# Single-residue changes in a nanobody against a bacterial DUF86 domain-containing protein

A helical aspartate lies at the centre of the site on this target, a bacterial DUF86 domain-containing protein, where it meets the nanobody's CDR1, CDR2 and framework. All structures and outcomes here are computational predictions, untested by experiment.

Target sequence: MKKREYADYIQDILDAIDSIENFVKDVSLDNFKEDRKTHFAVIRAFEIIGEAANNAYNGLKDKYPQIPWRQMVTMRNKIIHEYFGVDLESVWNTIEQDLPELKSHMLKLKAELTAEEQ

Starting nanobody: QVQLVESGGGLVQAGGSLRLSCAASGFTSFPSELAWYRQAPGKEREWVAAIETFFGEIKYADSVKGRFTISRDNAKNTVYLQMNSLKPEDTAVYYCYVESDGEYWGQGTQVTVSA

Here is the predicted structure of the unmutated complex.
Amino acid sequence: MKKREYADYIQDILDAIDSIENFVKDVSLDNFKEDRKTHFAVIRAFEIIGEAANNAYNGLKDKYPQIPWRQMVTMRNKIIHEYFGVDLESVWNTIEQDLPELKSHMLKLKAELTAEEQ
Amino acid sequence: QVQLVESGGGLVQAGGSLRLSCAASGFTSFPSELAWYRQAPGKEREWVAAIETFFGEIKYADSVKGRFTISRDNAKNTVYLQMNSLKPEDTAVYYCYVESDGEYWGQGTQVTVSA
């Protein structure tokens, strides 16, 4: 798989992060828990992150071990396995505490992949 | 070089509270687990509380459940342990633990709970 194709998966992750940020802008945890439309949209965006990470993982993991590949993929598996019981506080904590650092890593990775194509 | 530095330990009377902090630096890999362990004199180190990242559970040892709260502020690279209703049995050296590309330990902070 060419590095341009990997950059597309990383862009998919970045776009999904941006969507999550927009979905929860000015939203409290209490409102998030009561807003089924928003938490479904957020959960679907996390599934997209996991799917894109799974497609990029084997090609990138050895060169970029600092990226939380396994955690992104495992997150998707937790959503699928929980069926009706996703812990919304755990989702919210991930948005607040994990997503900003993930975004930083993805931006750096995208820049490196794009620079190497030149 | 990875460093974990604990602070906030000390001497407190039973029923009191302490808040431990763990400042992390030098990490280049995203952590998968953040935790606190403790070791009482003459005993093996035991797990106290943990946060798993990315939809991870927050978990507590039965002996501290309802009294201790683990939390984090990733913007400050800091993990906390709020310890309430302290008992003499909580006396130990408390260690910060991070799992990422390996296992990393702090040097520990002493907590002493007097009767």
């Amino acid at each position: 798989m060419k590095k341009r194709e990997y950059a597309d998966y990383i862009q998919d992750i970045l776009d999904a992060i941006d969507s999550i940020e927009n979905f929860v802008k000015d939203v409290s945890l209490d409102n998030f828990k009561e807003d089924r439309k928003t938490h479904f949209a957020v959960i679907r965006a996390f599934e997209i992150i996991g799917e894109a990470a799974n497609n990029a993982y084997n090609g990138l993991k050895d060169k970029y071990p600092q990226i939380p590949w396994r955690q992104m993929v495992t997150m998707r598996n937790k959503i699928i396995h929980e069926y009706f019981g996703v812990d919304l506080e755990s989702v919210w904590n991930t948005i607040e505490q994990d997503l900003p650092e993930l975004k930083s890593h993805m931006l750096k990775l995208k820049a490196e992949l794009t620079a190497e194509e030149q | 070089q990875v460093q974990l530095v604990e602070s906030g330990g000390g001497l407190v009377q039973a029923g009191g509270s302490l808040r431990l902090s763990c400042a992390a630096s030098g990490f280049t890999s995203f952590p998968s687990e953040l935790a606190w362990y403790r070791q009482a004199p003459g005993k093996e180190r035991e797990w106290v509380a943990a946060i798993e990242t990315f939809f991870g559970e927050i978990k507590y040892a039965d002996s501290v459940k309802g009294r201790f709260t683990i939390s984090r502020d990733n913007a400050k690279n800091t993990v906390y342990l709020q310890m309430n209703s302290l008992k003499p049995e909580d006396t130990a050296v408390y260690y910060c633990y991070v799992e990422s590309d390996g296992e990393y330990w702090g040097q520990g902070t002493q907590v002493t709970v007097s009767a």

Numbering runs sequentially along each chain and follows no antibody scheme. The aspartate, target Asp98, initially touches binder Phe30 and Phe54 and forms a salt bridge with binder Arg72. Each design makes one change to the parent sequence, the best binder up to that point, and is compared with it.

## Thr28→Leu

Binder Thr28, in CDR1, grazes target Gln66 and His105. Introduced into the binder, Thr28→Leu leaves predicted affinity about the same. The leucine finds no lasting contact, suggesting that this position is peripheral. The parent sequence stands.

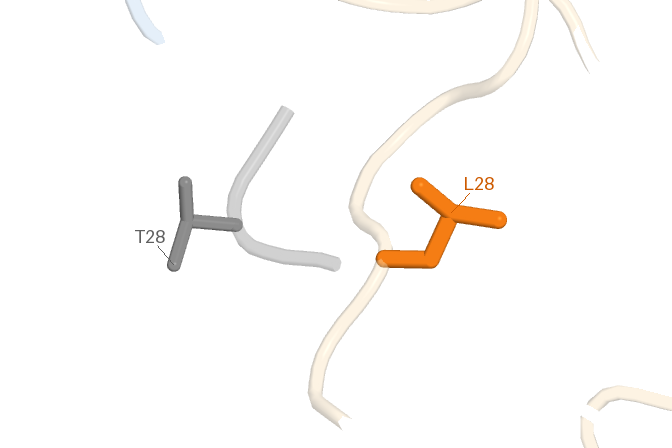
Thr28→Leu, with the old binder overlaid on the new pose, the old side chain gray, the new one orange, and no target residue (blue in other close-ups) near enough to draw. Each close-up shows one of several predicted models, with close polar atoms joined by dashes; only those that persist from model to model count as bonds in the text.

## Pro31→Lys

Binder Pro31, also in CDR1, only brushes target Gln71. Pro31→Lys is predicted to favor complex formation. The lysine forms a salt bridge with target Glu101, so the gain plausibly comes from pairing a long, positive side chain with an acid the proline does not engage. Lys31 enters the parent sequence.

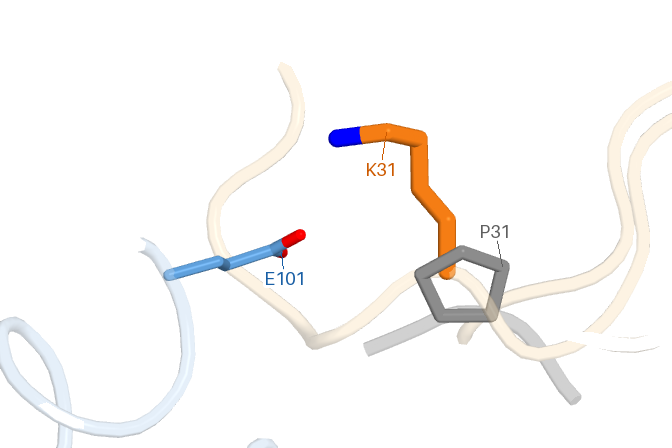
Pro31→Lys, shown with target Glu101.

## Ser29→Asn

Binder Ser29 rests against Gln66 in a target loop. The Ser29→Asn mutation spares modelled affinity for the target. Asparagine lies against the same glutamine, one small polar residue apparently serving as well as another. Serine is retained.

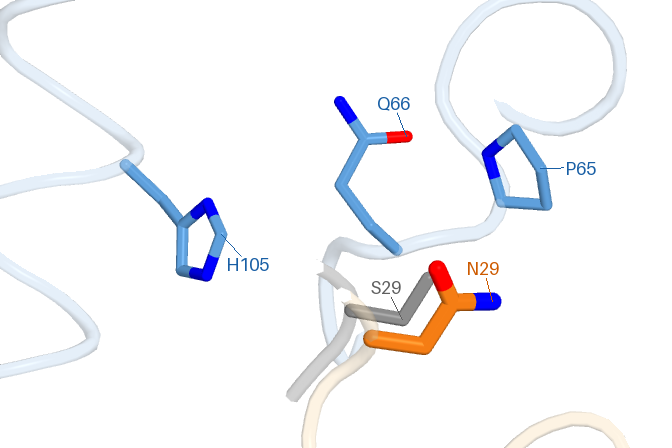
Ser29→Asn, shown with target Pro65, Gln66 and His105.

## Gly56→Ser

Binder Gly56, in CDR2, makes light contact with target Ser90. For Gly56→Ser, the prediction is reduced binding. The serine skims target Ser90, Asn93, Thr94 and Asp98, while neighboring binder Phe55 loses its backbone hydrogen bond to target Lys78. A side chain here may disturb the shape of the loop, and glycine stays.

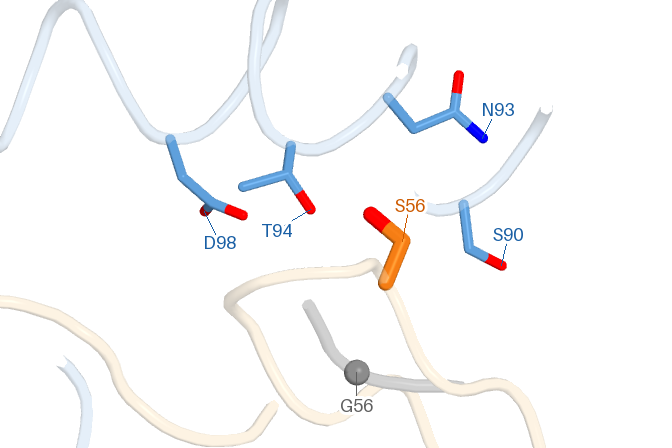
Gly56→Ser, shown with target Ser90, Asn93, Thr94 and Asp98.

## Phe55→Ser

Binder Phe55 occupies a largely hydrophobic patch formed by target Phe46, Met75, Ile79, Val91 and Thr94, and its backbone hydrogen-bonds to Lys78 and Thr94. With Phe55→Ser, the expected outcome for binding is a large decline. Serine keeps only glancing contacts and neither hydrogen bond. It is probably too short and polar to cover the patch, and is discarded.

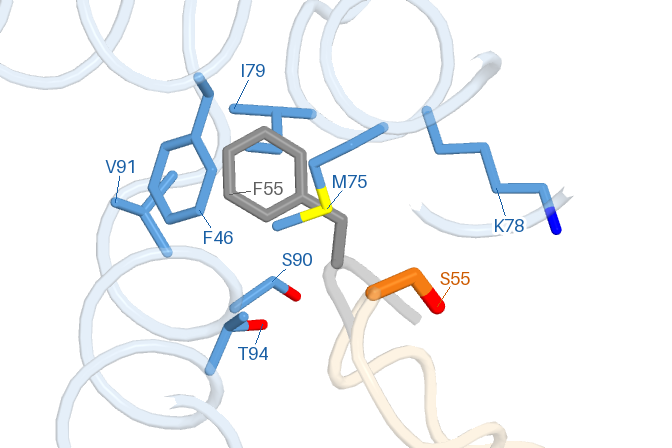
Phe55→Ser, shown with target Phe46, Met75, Ile79, Val91 and Thr94.

## Ser32→Ala

Binder Ser32, in CDR1, lies just within reach of target Gln71. Ser32→Ala gives a predicted affinity that is essentially conserved. Alanine makes the same faint contact, which implies that the hydroxyl contributes little. The parent sequence is unchanged.

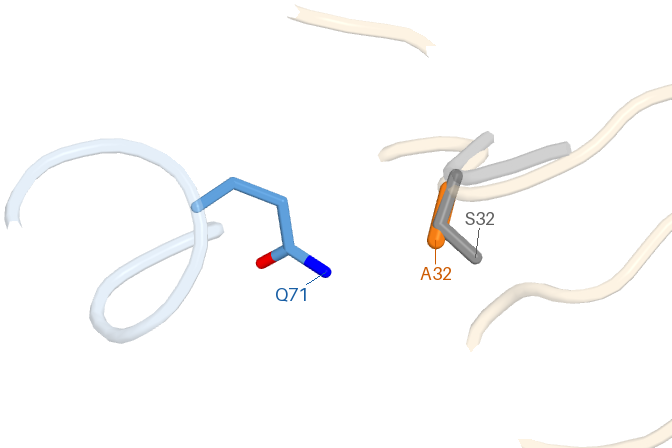
Ser32→Ala, shown with target Gln71.

## Phe30→Leu

Binder Phe30 lies against target Pro68, Asp98 and Glu101, with a main-chain hydrogen bond to Gln66. In the model, Phe30→Leu disfavors complex formation. Leucine meets target Pro68, Glu101, Leu102 and His105 but lacks the Asp98 contact and the hydrogen bond. A flat aromatic ring may fit this surface better than a branched chain, and phenylalanine is kept.

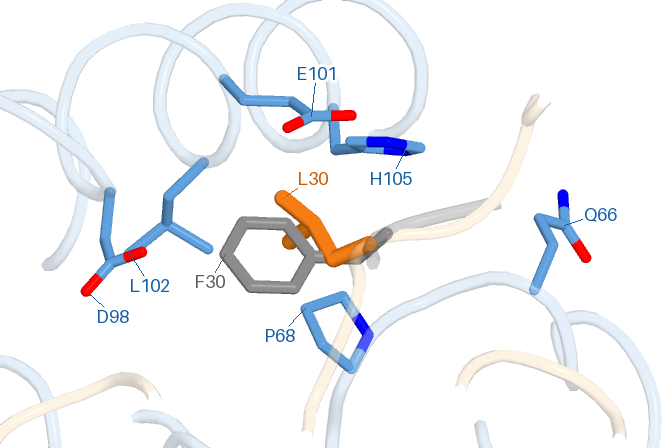
Phe30→Leu, shown with target Gln66, Pro68, Asp98, Glu101, Leu102 and His105.

## Thr53→Asp

Binder Thr53, in CDR2, has marginal contact with target Asp98. The Thr53→Asp mutation compromises computed affinity. The aspartate does hydrogen-bond to target Gln71, but placing a negative charge near Asp98 plausibly costs more than that bond returns. Threonine remains.

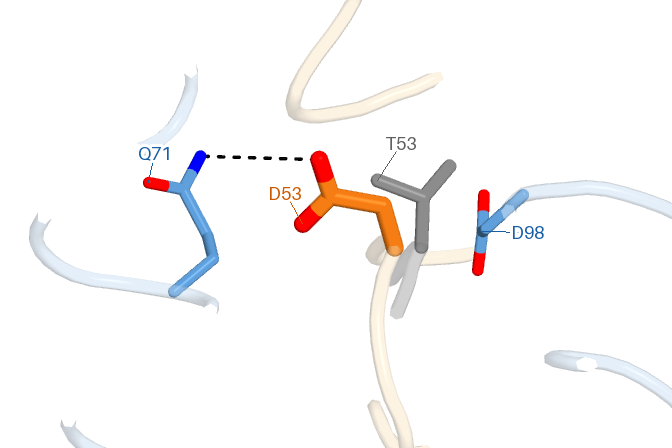
Thr53→Asp, shown with target Gln71 and Asp98.

## Phe55→Leu

Binder Phe55 covers the patch around target Phe46, Met75 and Ile79. The prediction for Phe55→Leu is enhanced binding. Leucine packs against the same residues and keeps the backbone hydrogen bond to target Thr94, though not the one to Lys78. Binder Arg72 also gains a hydrogen bond to target Asn93. The smaller hydrophobe may let the nanobody settle more comfortably, although the contacts alone do not establish this. Leu55 joins Lys31 in the parent sequence.

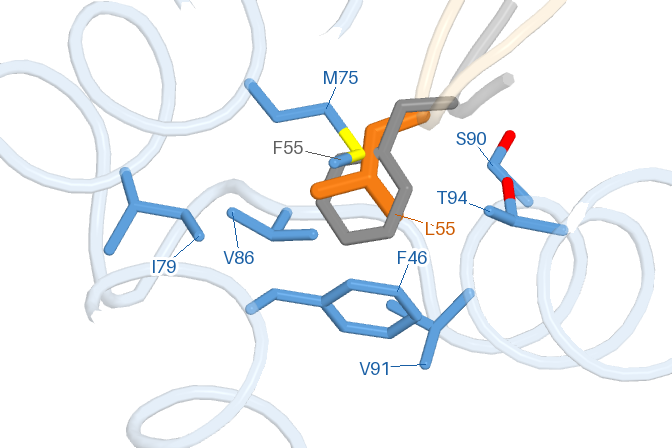
Phe55→Leu, shown with target Phe46, Met75, Ile79, Val91 and Thr94.

## Ser29→Val

In the current parent sequence, binder Ser29 lightly touches target Pro65 and Gln66. On changing Ser29→Val, predicted binding declines sharply. Valine makes no stable contact, binder Lys31 now engages that target loop, and binder Arg72 loses its hold on target Asn93 and Gln97. Since asparagine is tolerated, a nonpolar, β-branched residue may reshape CDR1 and shift the pose. The change is dropped.

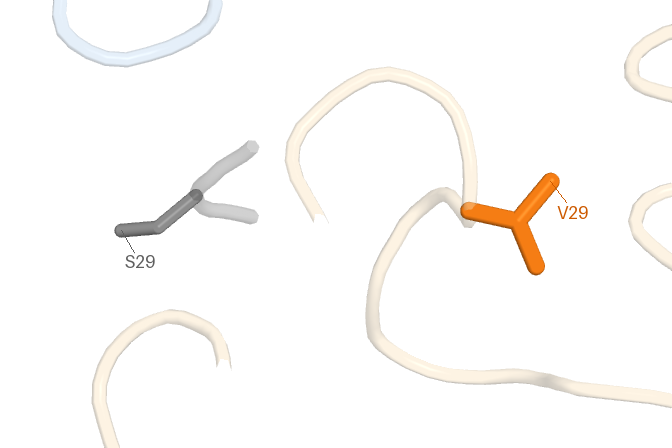
Ser29→Val, with the old binder overlaid on the new pose and no target residue near enough to draw.

## Leu55→Asp

Binder Leu55 sits against target Phe46, Met75, Ile79, Val91 and Thr94. Introducing Leu55→Asp severely compromises predicted affinity. The complex cannot be modelled with confidence, so the new contacts are unknown. Burying a carboxylate among nonpolar side chains would be costly, which may account for the result. Leucine is retained.

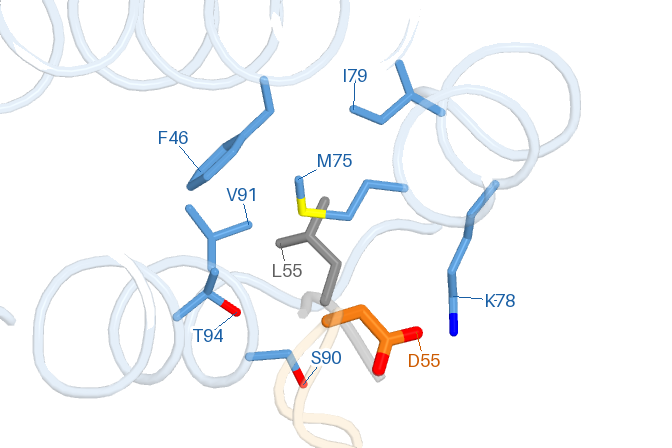
Leu55→Asp, overlaid on the parent's pose, with target Phe46, Met75, Ile79, Val91 and Thr94.

## Phe54→Ala

Binder Phe54 spans target Pro68, Gln71, Met75 and Asp98, and its backbone hydrogen-bonds to Asp98. Phe54→Ala is expected to strongly disfavor complex formation. No reliable pose emerges, presumably because a methyl group leaves empty the space that the ring fills at the centre of the site. Phenylalanine stays.

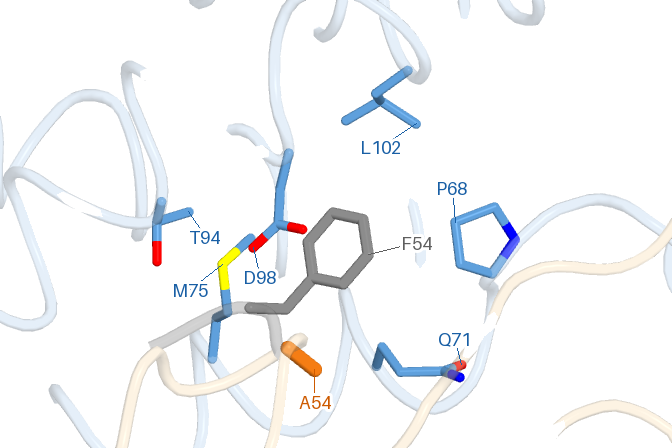
Phe54→Ala, overlaid on the parent's pose, with target Pro68, Gln71, Met75 and Asp98.

## Leu55→Gln

Binder Leu55 reaches across the hydrophobic patch from target Met75 to Val91. The Leu55→Gln mutation lowers modelled affinity. Glutamine keeps target Ile79, Val91 and the backbone hydrogen bond to Thr94, but no longer packs against Phe46 or Met75. Its length probably preserves part of the fit, while its amide suits the nonpolar surface poorly. It is not adopted.

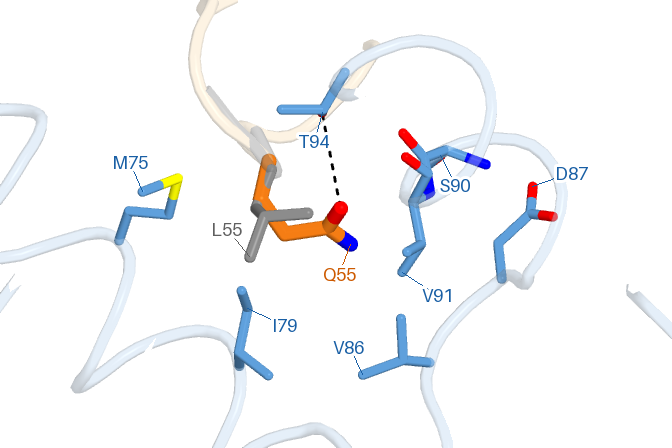
Leu55→Gln, shown with target Met75, Ile79, Val91 and Thr94.

## Phe30→Asn

Binder Phe30 now contacts target Pro68, Glu101, Leu102 and His105. For Phe30→Asn, the model indicates greatly reduced binding. Asparagine holds only Pro68. Together with the milder loss for leucine, this suggests a need for a broad, nonpolar side chain. The parent sequence keeps its phenylalanine.

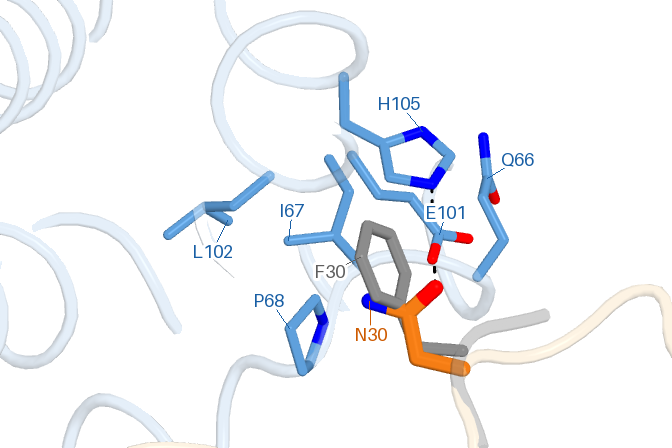
Phe30→Asn, shown with target Pro68, Glu101, Leu102 and His105.

## Leu55→Thr

Binder Leu55 combines hydrophobic packing with a backbone hydrogen bond to target Thr94. With Leu55→Thr, the computed outcome for binding is a steep decline, and the binder's placement becomes uncertain. Like serine and aspartate, threonine is short and polar, and probably cannot fill the patch. Leucine remains.

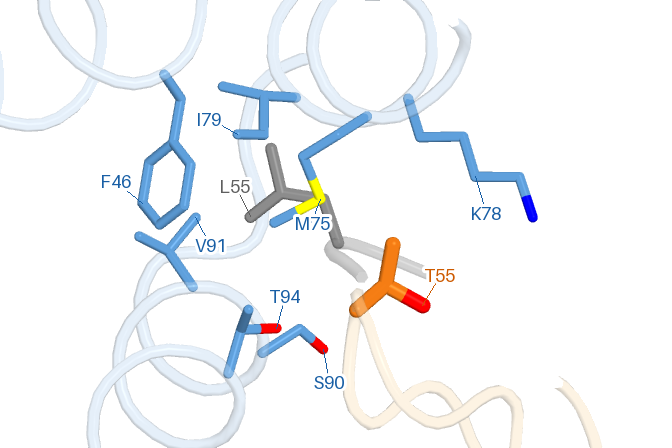
Leu55→Thr, overlaid on the parent's pose, with target Phe46, Met75, Ile79, Val91 and Thr94.

## Glu57→Trp

Binder Glu57, in CDR2, has no persistent contact with the target. Introduced here, Glu57→Trp gives a predicted affinity much like the parent's. The indole merely grazes target Gly85 and Ser90, so its bulk seems to find little surface to bury. Glutamate is kept.

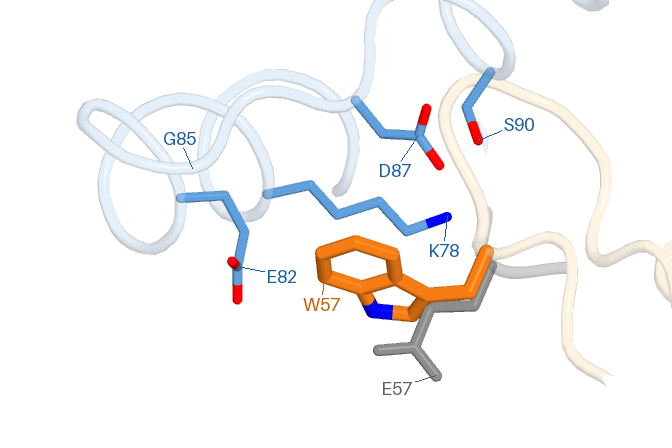
Glu57→Trp, shown with target Lys78, Glu82, Gly85, Asp87 and Ser90.

## Gly56→Ala

In this parent sequence, the backbone of binder Gly56 hydrogen-bonds to target Ser90. Gly56→Ala is predicted to disfavor complex formation heavily. That bond disappears, and binder Leu55 stops packing against target Thr94. So large an effect from a methyl group hints at a backbone conformation best suited to glycine, which is retained.

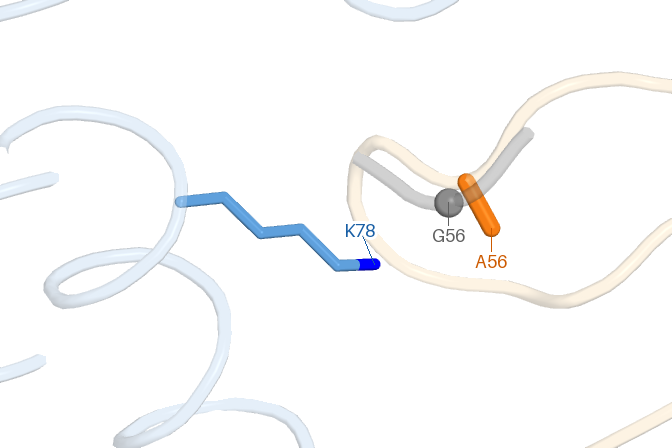
Gly56→Ala, shown with target Lys78.

## Gly56→Thr

Binder Gly56 again starts with its backbone bonded to target Ser90. The Gly56→Thr mutation weakens expected affinity. Threonine preserves the bond and rests against target Asn93, but binder Leu55 loses its packing against target Phe46 and Thr94. Every side chain tried here thus appears to unsettle the neighboring position 55, although the contacts do not explain why alanine fares worst. Glycine stays.

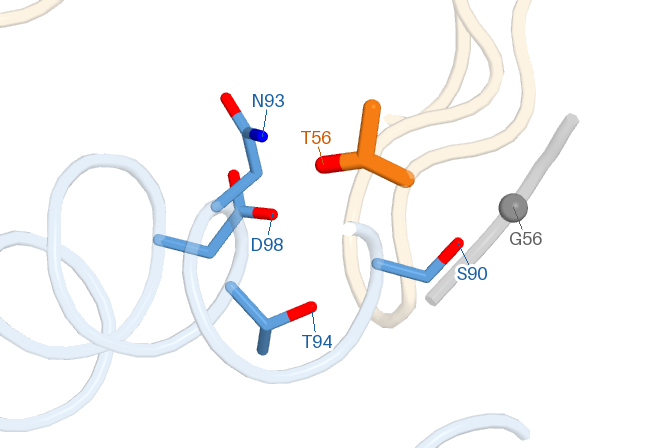
Gly56→Thr, with the old binder overlaid on the new pose, beside target Ser90, Asn93, Thr94 and Asp98.

## The resulting nanobody

The best design carries Pro31→Lys and Phe55→Leu. Its interface is modelled with confidence, and its predicted binding is far better than that of the starting nanobody.

Final sequence: QVQLVESGGGLVQAGGSLRLSCAASGFTSFKSELAWYRQAPGKEREWVAAIETFLGEIKYADSVKGRFTISRDNAKNTVYLQMNSLKPEDTAVYYCYVESDGEYWGQGTQVTVSA

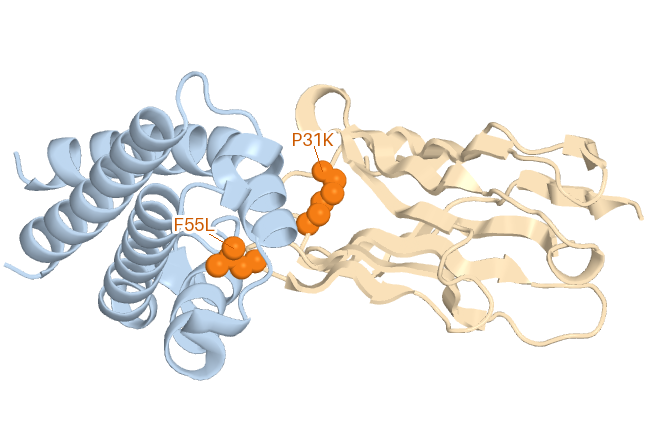
The whole final complex, with the target pale blue, the binder pale orange, and the changed side chains, Lys31 and Leu55, as orange spheres.

## What the predictions favor

The predictions favor an interface built on three hydrophobic binder residues. Position 55 does best with leucine against target Phe46, Met75, Ile79 and Val91, with phenylalanine second. Position 54 appears to need a large side chain, here phenylalanine, between target Pro68, Met75 and Asp98. Position 30 prefers an aromatic ring against target Pro68, Leu102 and His105.

Around this core, the models favor glycine at binder position 56, a lysine at 31 that can pair with target Glu101, and a small polar residue at 29. Binder framework residues Arg72 and Asn74, never varied, supply polar contacts to target Asn93, Gln97 and Asp98.

The changes to avoid are polar or charged residues at binder position 55, smaller side chains at 30 or 54, any side chain at 56, aspartate at 53 and valine at 29. The changes tried at peripheral positions 28, 32 and 57 make little predicted difference.